Scientist: How does a helical minibinder grip a site where greasy side chains lie among charged ones and long loops? The target is a glutaredoxin-like protein from Glomeromycetes, or possibly one domain of it.

Target sequence: MSTPSMRRILLTLFTSKSCSLCVDAKNVIGHIPFDFEQKDVKAPENLNWFEMYKYDIPVLHLNDQFILKHRIEQDELEKILRKFKETGIVDQKK

Starting binder: PSRAEILREIRYLQREIRENQMYIEAWRRKRRLARQLEQQFQHDEQQRDAARRFSSWVTLMLELNEDRQADLLAMLREARAALRALA

Backbone model:
Amino acid sequence: MSTPSMRRILLTLFTSKSCSLCVDAKNVIGHIPFDFEQKDVKAPENLNWFEMYKYDIPVLHLNDQFILKHRIEQDELEKILRKFKETGIVDQKK
Amino acid sequence: PSRAEILREIRYLQREIRENQMYIEAWRRKRRLARQLEQQFQHDEQQRDAARRFSSWVTLMLELNEDRQADLLAMLREARAALRALA
């Protein structure tokens, strides 16, 4: 990866209604100092994301890159965000 | 870009800078609270660890807001330079 970008951080949470892990993920994310969006994978416009992630929700992307799925823990998100802040590298978990 | 487009960008950046400064001040207050909680709970392993996790998160959020502020200020300086170049 090249020089870290300090301009913007975008978190995208892929979620569905009636998803307790998704509620837990939102509680971890809380009030964040950067852009946060949610995509309902069951919405008709998101069929591609439903097919990709239907068994993995909630899924979290950092700047359109996959980072976390399922049980989203604060300490893991913090490590990824800190590494990105320091290096510009998005630490994608498998 | 036109003069009008640059002026709209400047106004947008000024609003974002003011809003982000409010968040920085709020996170600074939370950081002070987090430090007090670490001291208060230093003798209870479970509560101490929770206070440390809170402190670590708050510190990261503050640093990210401060980084965003630096970016916004740099963008504002560039927009103002572009406006001057049109004159």

Colleague: It has to cover the greasy parts without stranding charges. The structures and outcomes here all come from a prediction model, so real binding may differ. Initially, the binder's second helix forms the interface, with W57, L60 and L64 against target residues including I9, L77 and L81. Each variant is compared with the template, the best design so far.

Scientist: What do the binder substitutions S56P and D67E do?

Colleague: They are predicted to impair binding, and the template stays. S56 hydrogen-bonds to target E78 and D67 forms a salt bridge with target K85, but the variant has no reliable placement. Proline may disrupt the second helix, though its effect isn't isolated.

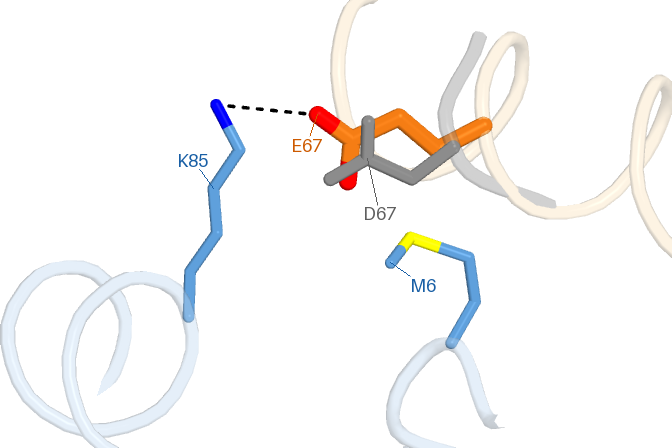
D67E near target M6 and K85, with the old side chain gray, the new one orange and target residues blue. The close-ups each come from a single predicted structure, whose polar contacts are dashed; some don't hold up in repeat predictions, and the text doesn't count them.

Scientist: What about Y23K with A26F, in the first helix?

Colleague: That variant is far more likely to bind, by the model, and becomes the template. Neither original residue makes steady contact. Now K23 lies against target F34 and pairs with D35, while F26 covers target P33 and F34. The binder shifts, bringing its W27 onto target I32 and F34. Recruiting a second binding helix plausibly explains the gain.

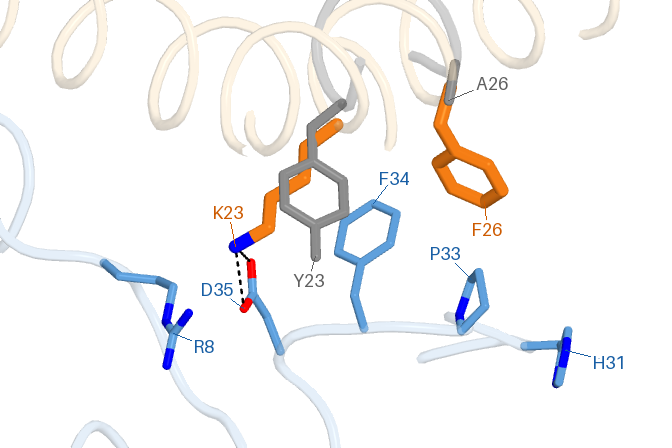
Y23K and A26F near target P33, F34 and D35, with the old binder laid onto the new pose.

Scientist: And K23R with E63I?

Colleague: The pair scores far below the template, with no dependable pose. Arginine keeps the charge that K23 offers target D35, but isoleucine cannot replace E63's salt bridge to target R82 or suit nearby K85 electrostatically. Either substitution could be responsible.

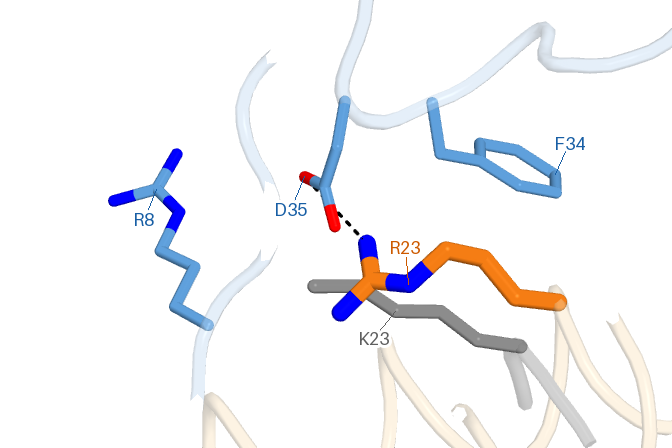
K23R beside target R8, F34 and D35.

Scientist: How does W27M with D67Y fare?

Colleague: It is predicted to be very damaging. The model cannot settle on a complex. Methionine lacks the broad ring that W27 lays on target I32 and F34, and tyrosine puts bulk where D67 pairs with target K85.

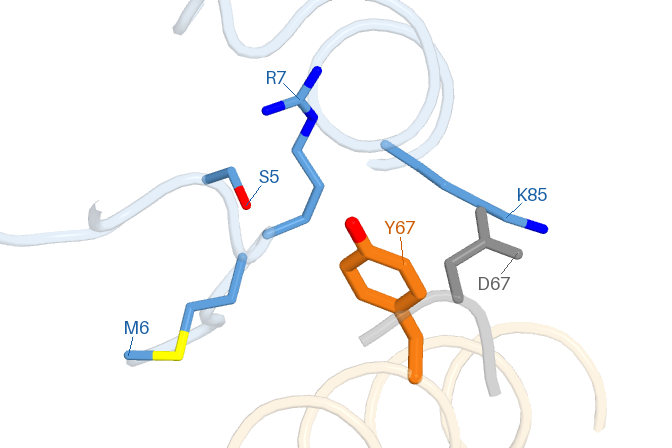
D67Y near target R7 and K85.

Scientist: Suppose the substitutions are R68Y and M75N.

Colleague: They are predicted to improve binding, and both carry forward. Y68 rests against target R8 as R68 does, but probably benefits from removing the repulsion between two arginines. Position 75 goes from grazing target S5 to grazing T3 and M6, which explains little.

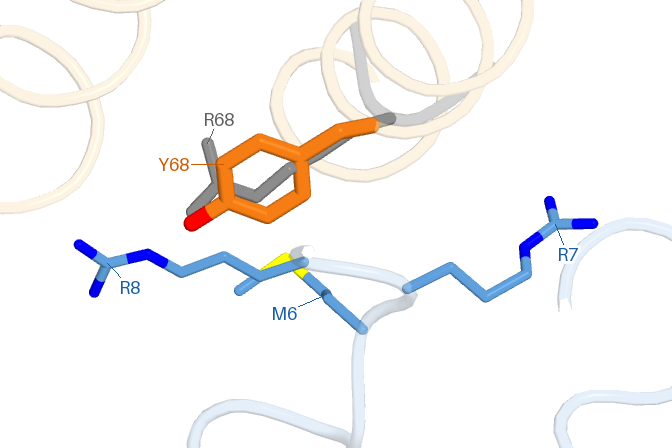
R68Y beside target M6, R7 and R8.

Scientist: What happens with P1T and D67T?

Colleague: This variant scores above the template and replaces it. The binder's first residue loses a faint contact with target M1. T67 still sits against target R7 and K85, without aspartate's salt bridge, and binder E63 now pairs with K85. Binder Y68 also reaches target R7, and binder E78 meets target P4. These adjustments may outweigh the lost bridge.

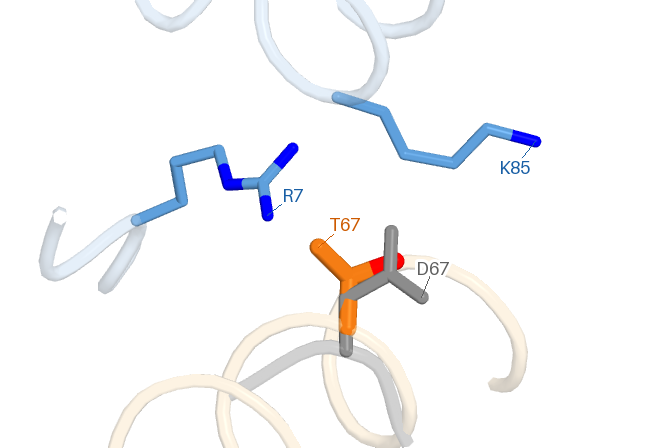
D67T beside target R7 and K85.

Scientist: Then E16R with W57T?

Colleague: Binding becomes much less likely, by the model, and the pose is uncertain. W57 covers target I29, L77 and L81 and hydrogen-bonds to the I29 backbone, a span threonine can hardly fill. E16 only brushes target R8, although arginine there could add repulsion.

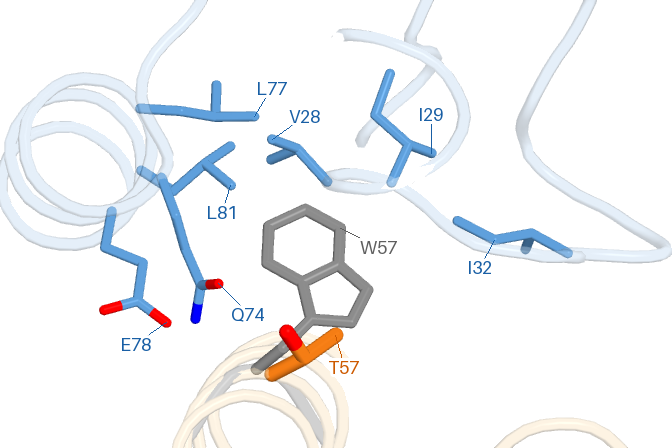
W57T near target I29, L77 and L81, with the variant laid onto the earlier pose.

Scientist: What if T67D and N75M restore two starting residues?

Colleague: That is predicted to impair binding severely. D67 makes salt bridges with target R7 and K85, but binder E63 loses its own to K85. M75 gives up N75's contact with target M6 and hydrogen bond to the S5 backbone, and binder D71 leaves both residues. Added salt bridges apparently don't compensate for a looser hold on this loop.

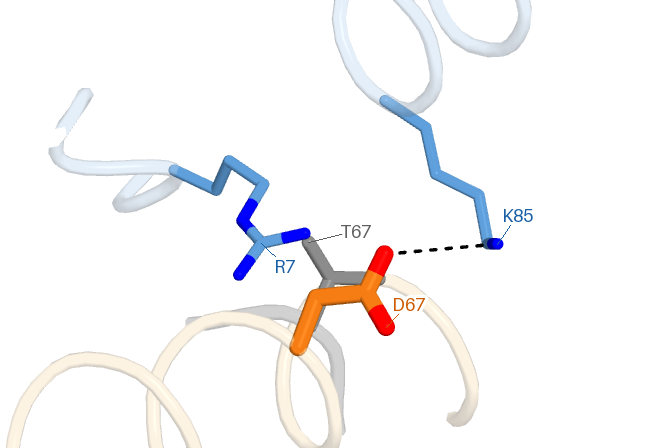
T67D beside target R7 and K85.

Scientist: How about Y12F and E63Q?

Colleague: They score far below the template, without a convincing pose. Y12 has no steady target contact, whereas glutamine removes the charge that pairs E63 with target K85. That makes E63Q the likelier cause.

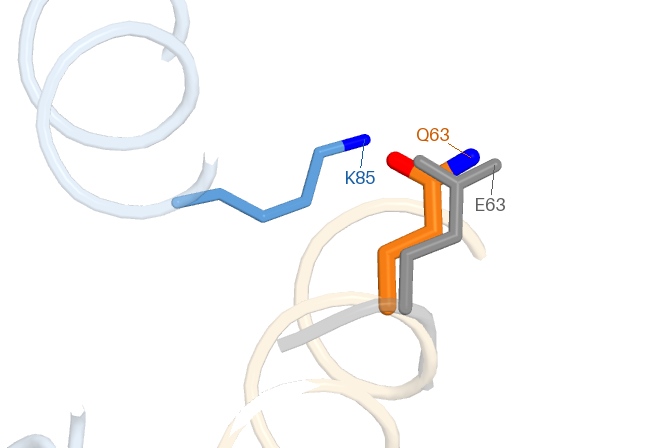
E63Q near target K85, with the variant laid onto the earlier pose.

Scientist: And N75V with E78D, both on the binder?

Colleague: These are predicted to be tolerated, though the template stays. V75 keeps contact with target M6 but loses P4 and the hydrogen bond to S5. The shorter D78 no longer holds target M1 or P4. So that hydrogen bond seems dispensable, and its loss alone is unlikely to explain the T67D and N75M result.

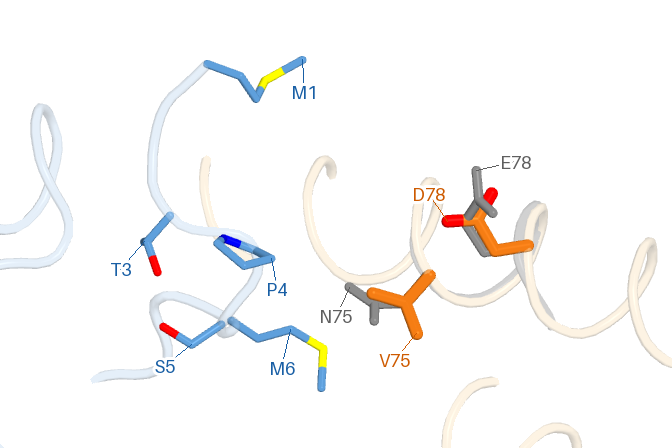
N75V and E78D near target M1, P4, S5 and M6.

Scientist: What does L13I with E78L do?

Colleague: The variant scores about level with the template and isn't adopted. Position 13 loses a marginal contact with target M6, while binder L78 keeps target P4 but not M1. This edge of the interface appears not to need a charge.

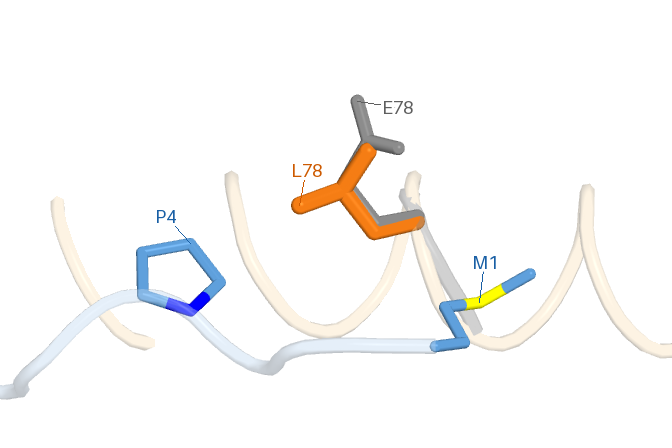
Binder E78L near target M1 and P4.

Scientist: What about L64F and Y68F?

Colleague: Together they are predicted to be strongly damaging. F64 keeps leucine's contacts with target I9, L81 and K85 and adds F84. F68 keeps target M6 and R8 but loses R7, and the bridge from binder E63 to target K85 disappears. The larger residue at 64 may displace its neighbours, or the tyrosine hydroxyl may matter.

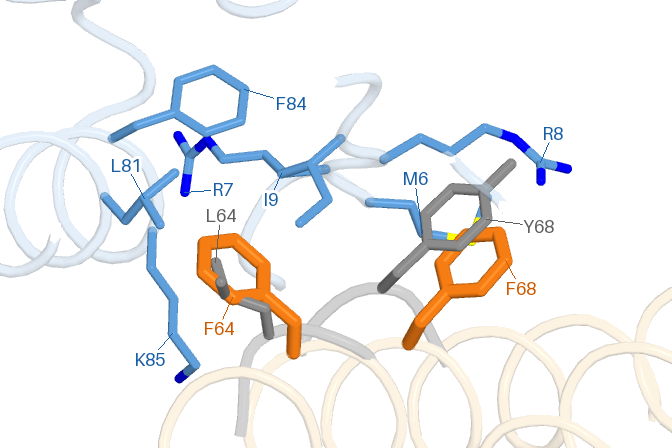
L64F and Y68F near target M6, R7, R8, I9, L81, F84 and K85.

Scientist: Now K23L with binder E78Q?

Colleague: The model makes this pair much less likely to bind and finds no trustworthy arrangement. Leucine removes K23's like-charge encounter with target R8, but also its salt bridge to D35. Since binder position 78, beside target M1 and P4, accepts other substitutions, suspicion falls on K23L.

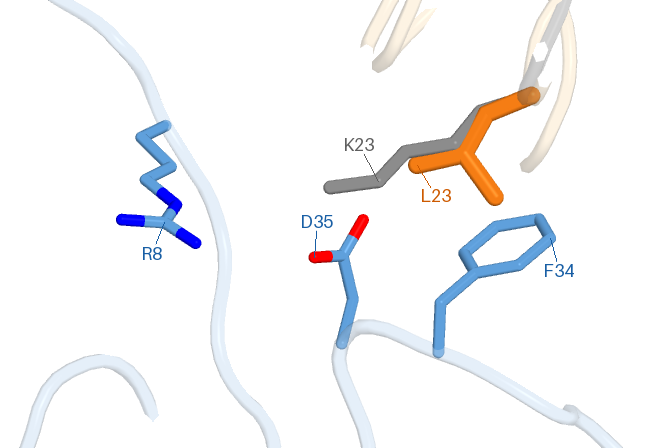
K23L near target R8, F34 and D35, with the variant laid onto the earlier pose.

Scientist: And E63K with Y68L?

Colleague: They are predicted to impair binding sharply, leaving the placement unresolved. Lysine would face target K85 with a like charge, and leucine lacks the ring that Y68 spreads across target M6, R7 and R8. Both could contribute.

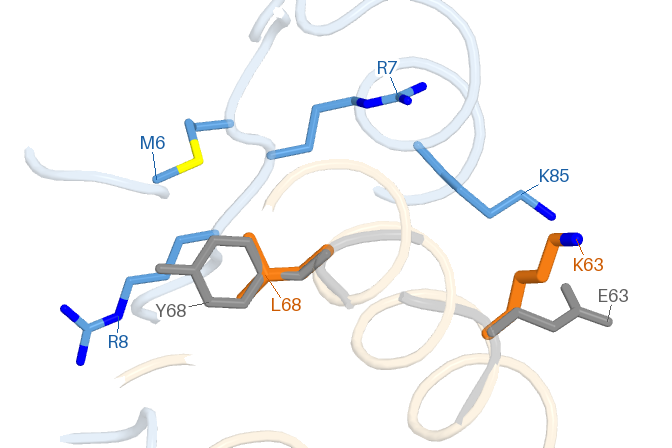
E63K and Y68L near target M6, R7, R8 and K85, with the variant laid onto the earlier pose.

Scientist: What happens when Y12F accompanies S56A?

Colleague: The predicted binding is essentially unchanged, and the template is kept. F12 just grazes target M6. A56 loses serine's hydrogen bond to target E78, and binder R53 no longer leans on target Q74, apparently at little cost. Tolerance of Y12F here strengthens the case against E63Q.

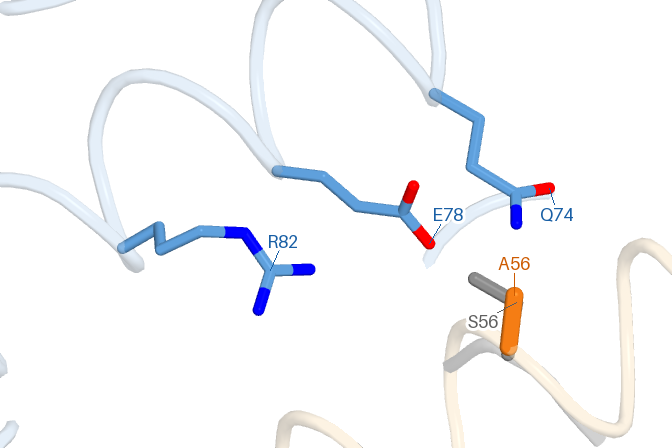
S56A near target Q74, E78 and R82.

Scientist: How do M61A and L64V fare?

Colleague: They fall far below the template, with no stable predicted pose. M61 only skims target I9 and L81, while L64 nestles against both and K85. Shortening the two side chains probably leaves this hydrophobic patch underfilled.

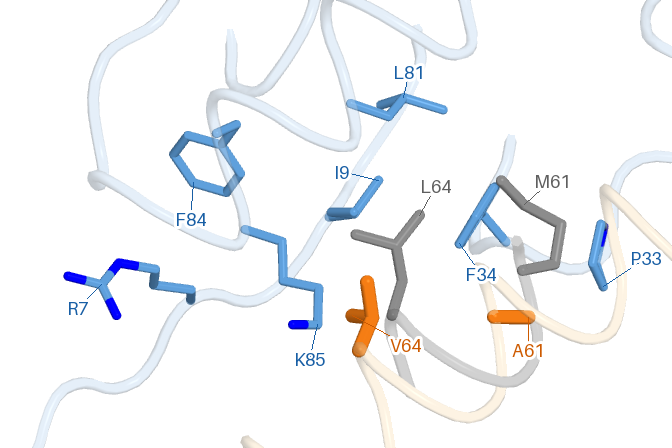
M61A and L64V near target I9, L81 and K85.

Scientist: And R53I with L72K?

Colleague: That combination is predicted to be highly damaging, and the model cannot place it reliably. R53 leans on target Q74 and shares a backbone hydrogen bond with it. L72 covers target M6, where lysine would bring a charge close to a greasy side chain. Their effects can't be separated.

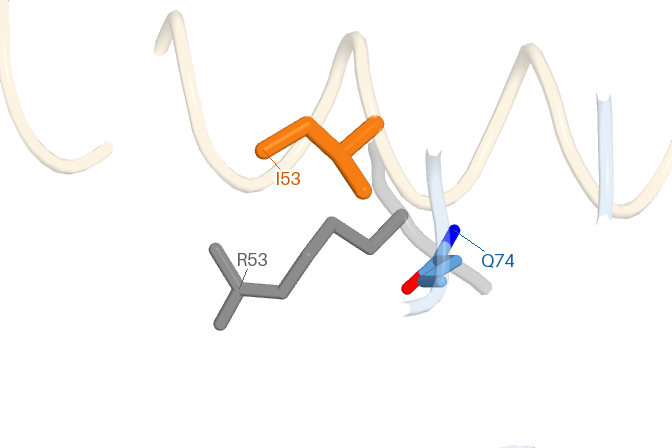
R53I beside target Q74.

Scientist: What about K23L with T67E?

Colleague: This variant is far less likely to bind, by the model, and lacks a credible pose. Leucine again cannot pair with target D35. Glutamate might seem suited to target R7 and K85, which T67 touches, but restoring aspartate there also accompanies a predicted loss.

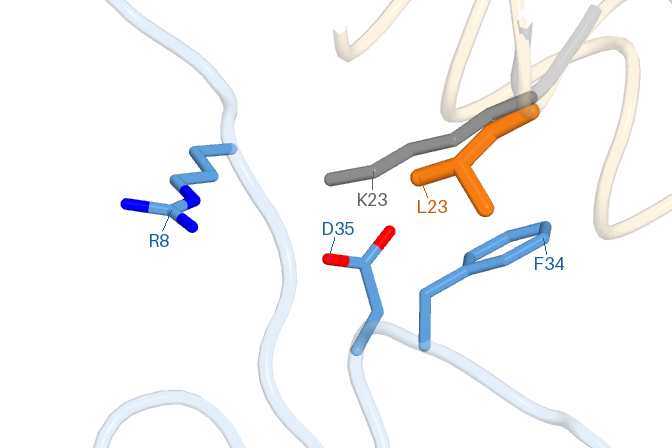
K23L near target R8, F34 and D35, with the variant laid onto the earlier pose.

Scientist: Which design comes out best overall?

Colleague: The one carrying P1T, Y23K, A26F, D67T, R68Y and M75N. It scores far above the starting binder, with a confidently modelled interface.

Final binder: TSRAEILREIRYLQREIRENQMKIEFWRRKRRLARQLEQQFQHDEQQRDAARRFSSWVTLMLELNETYQADLLANLREARAALRALA

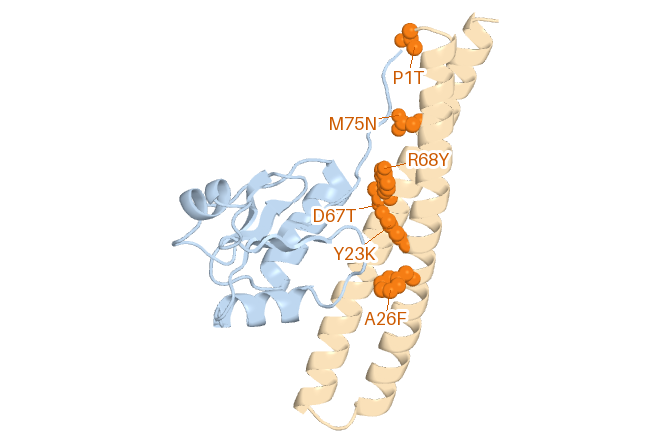
The final complex, with the target pale blue, the binder pale orange and side chains that differ from the start as orange spheres.

Scientist: So what does this target want from a binder?

Colleague: The predictions favor contact from both helices, though paired substitutions leave individual roles inferred. On the first helix, they favor lysine at 23 for target D35 and aromatic rings at 26 and 27 for the stretch from target I32 to F34. On the second, W57, L60 and a medium-sized leucine at 64 cover the hydrophobic patch around target L81, while glutamate at 63 pairs with target K85. Small, neutral T67, aromatic Y68, acidic D71 and hydrophobic L72 meet the target's N-terminal loop.

Binder positions 12, 13, 56 and 78 allow some variation, and 75 accepts asparagine or valine. The predictions argue against proline within the second helix, removing the charges at 23 or 63, shrinking W57, resizing L64, or placing an acid at 67 merely to add salt bridges.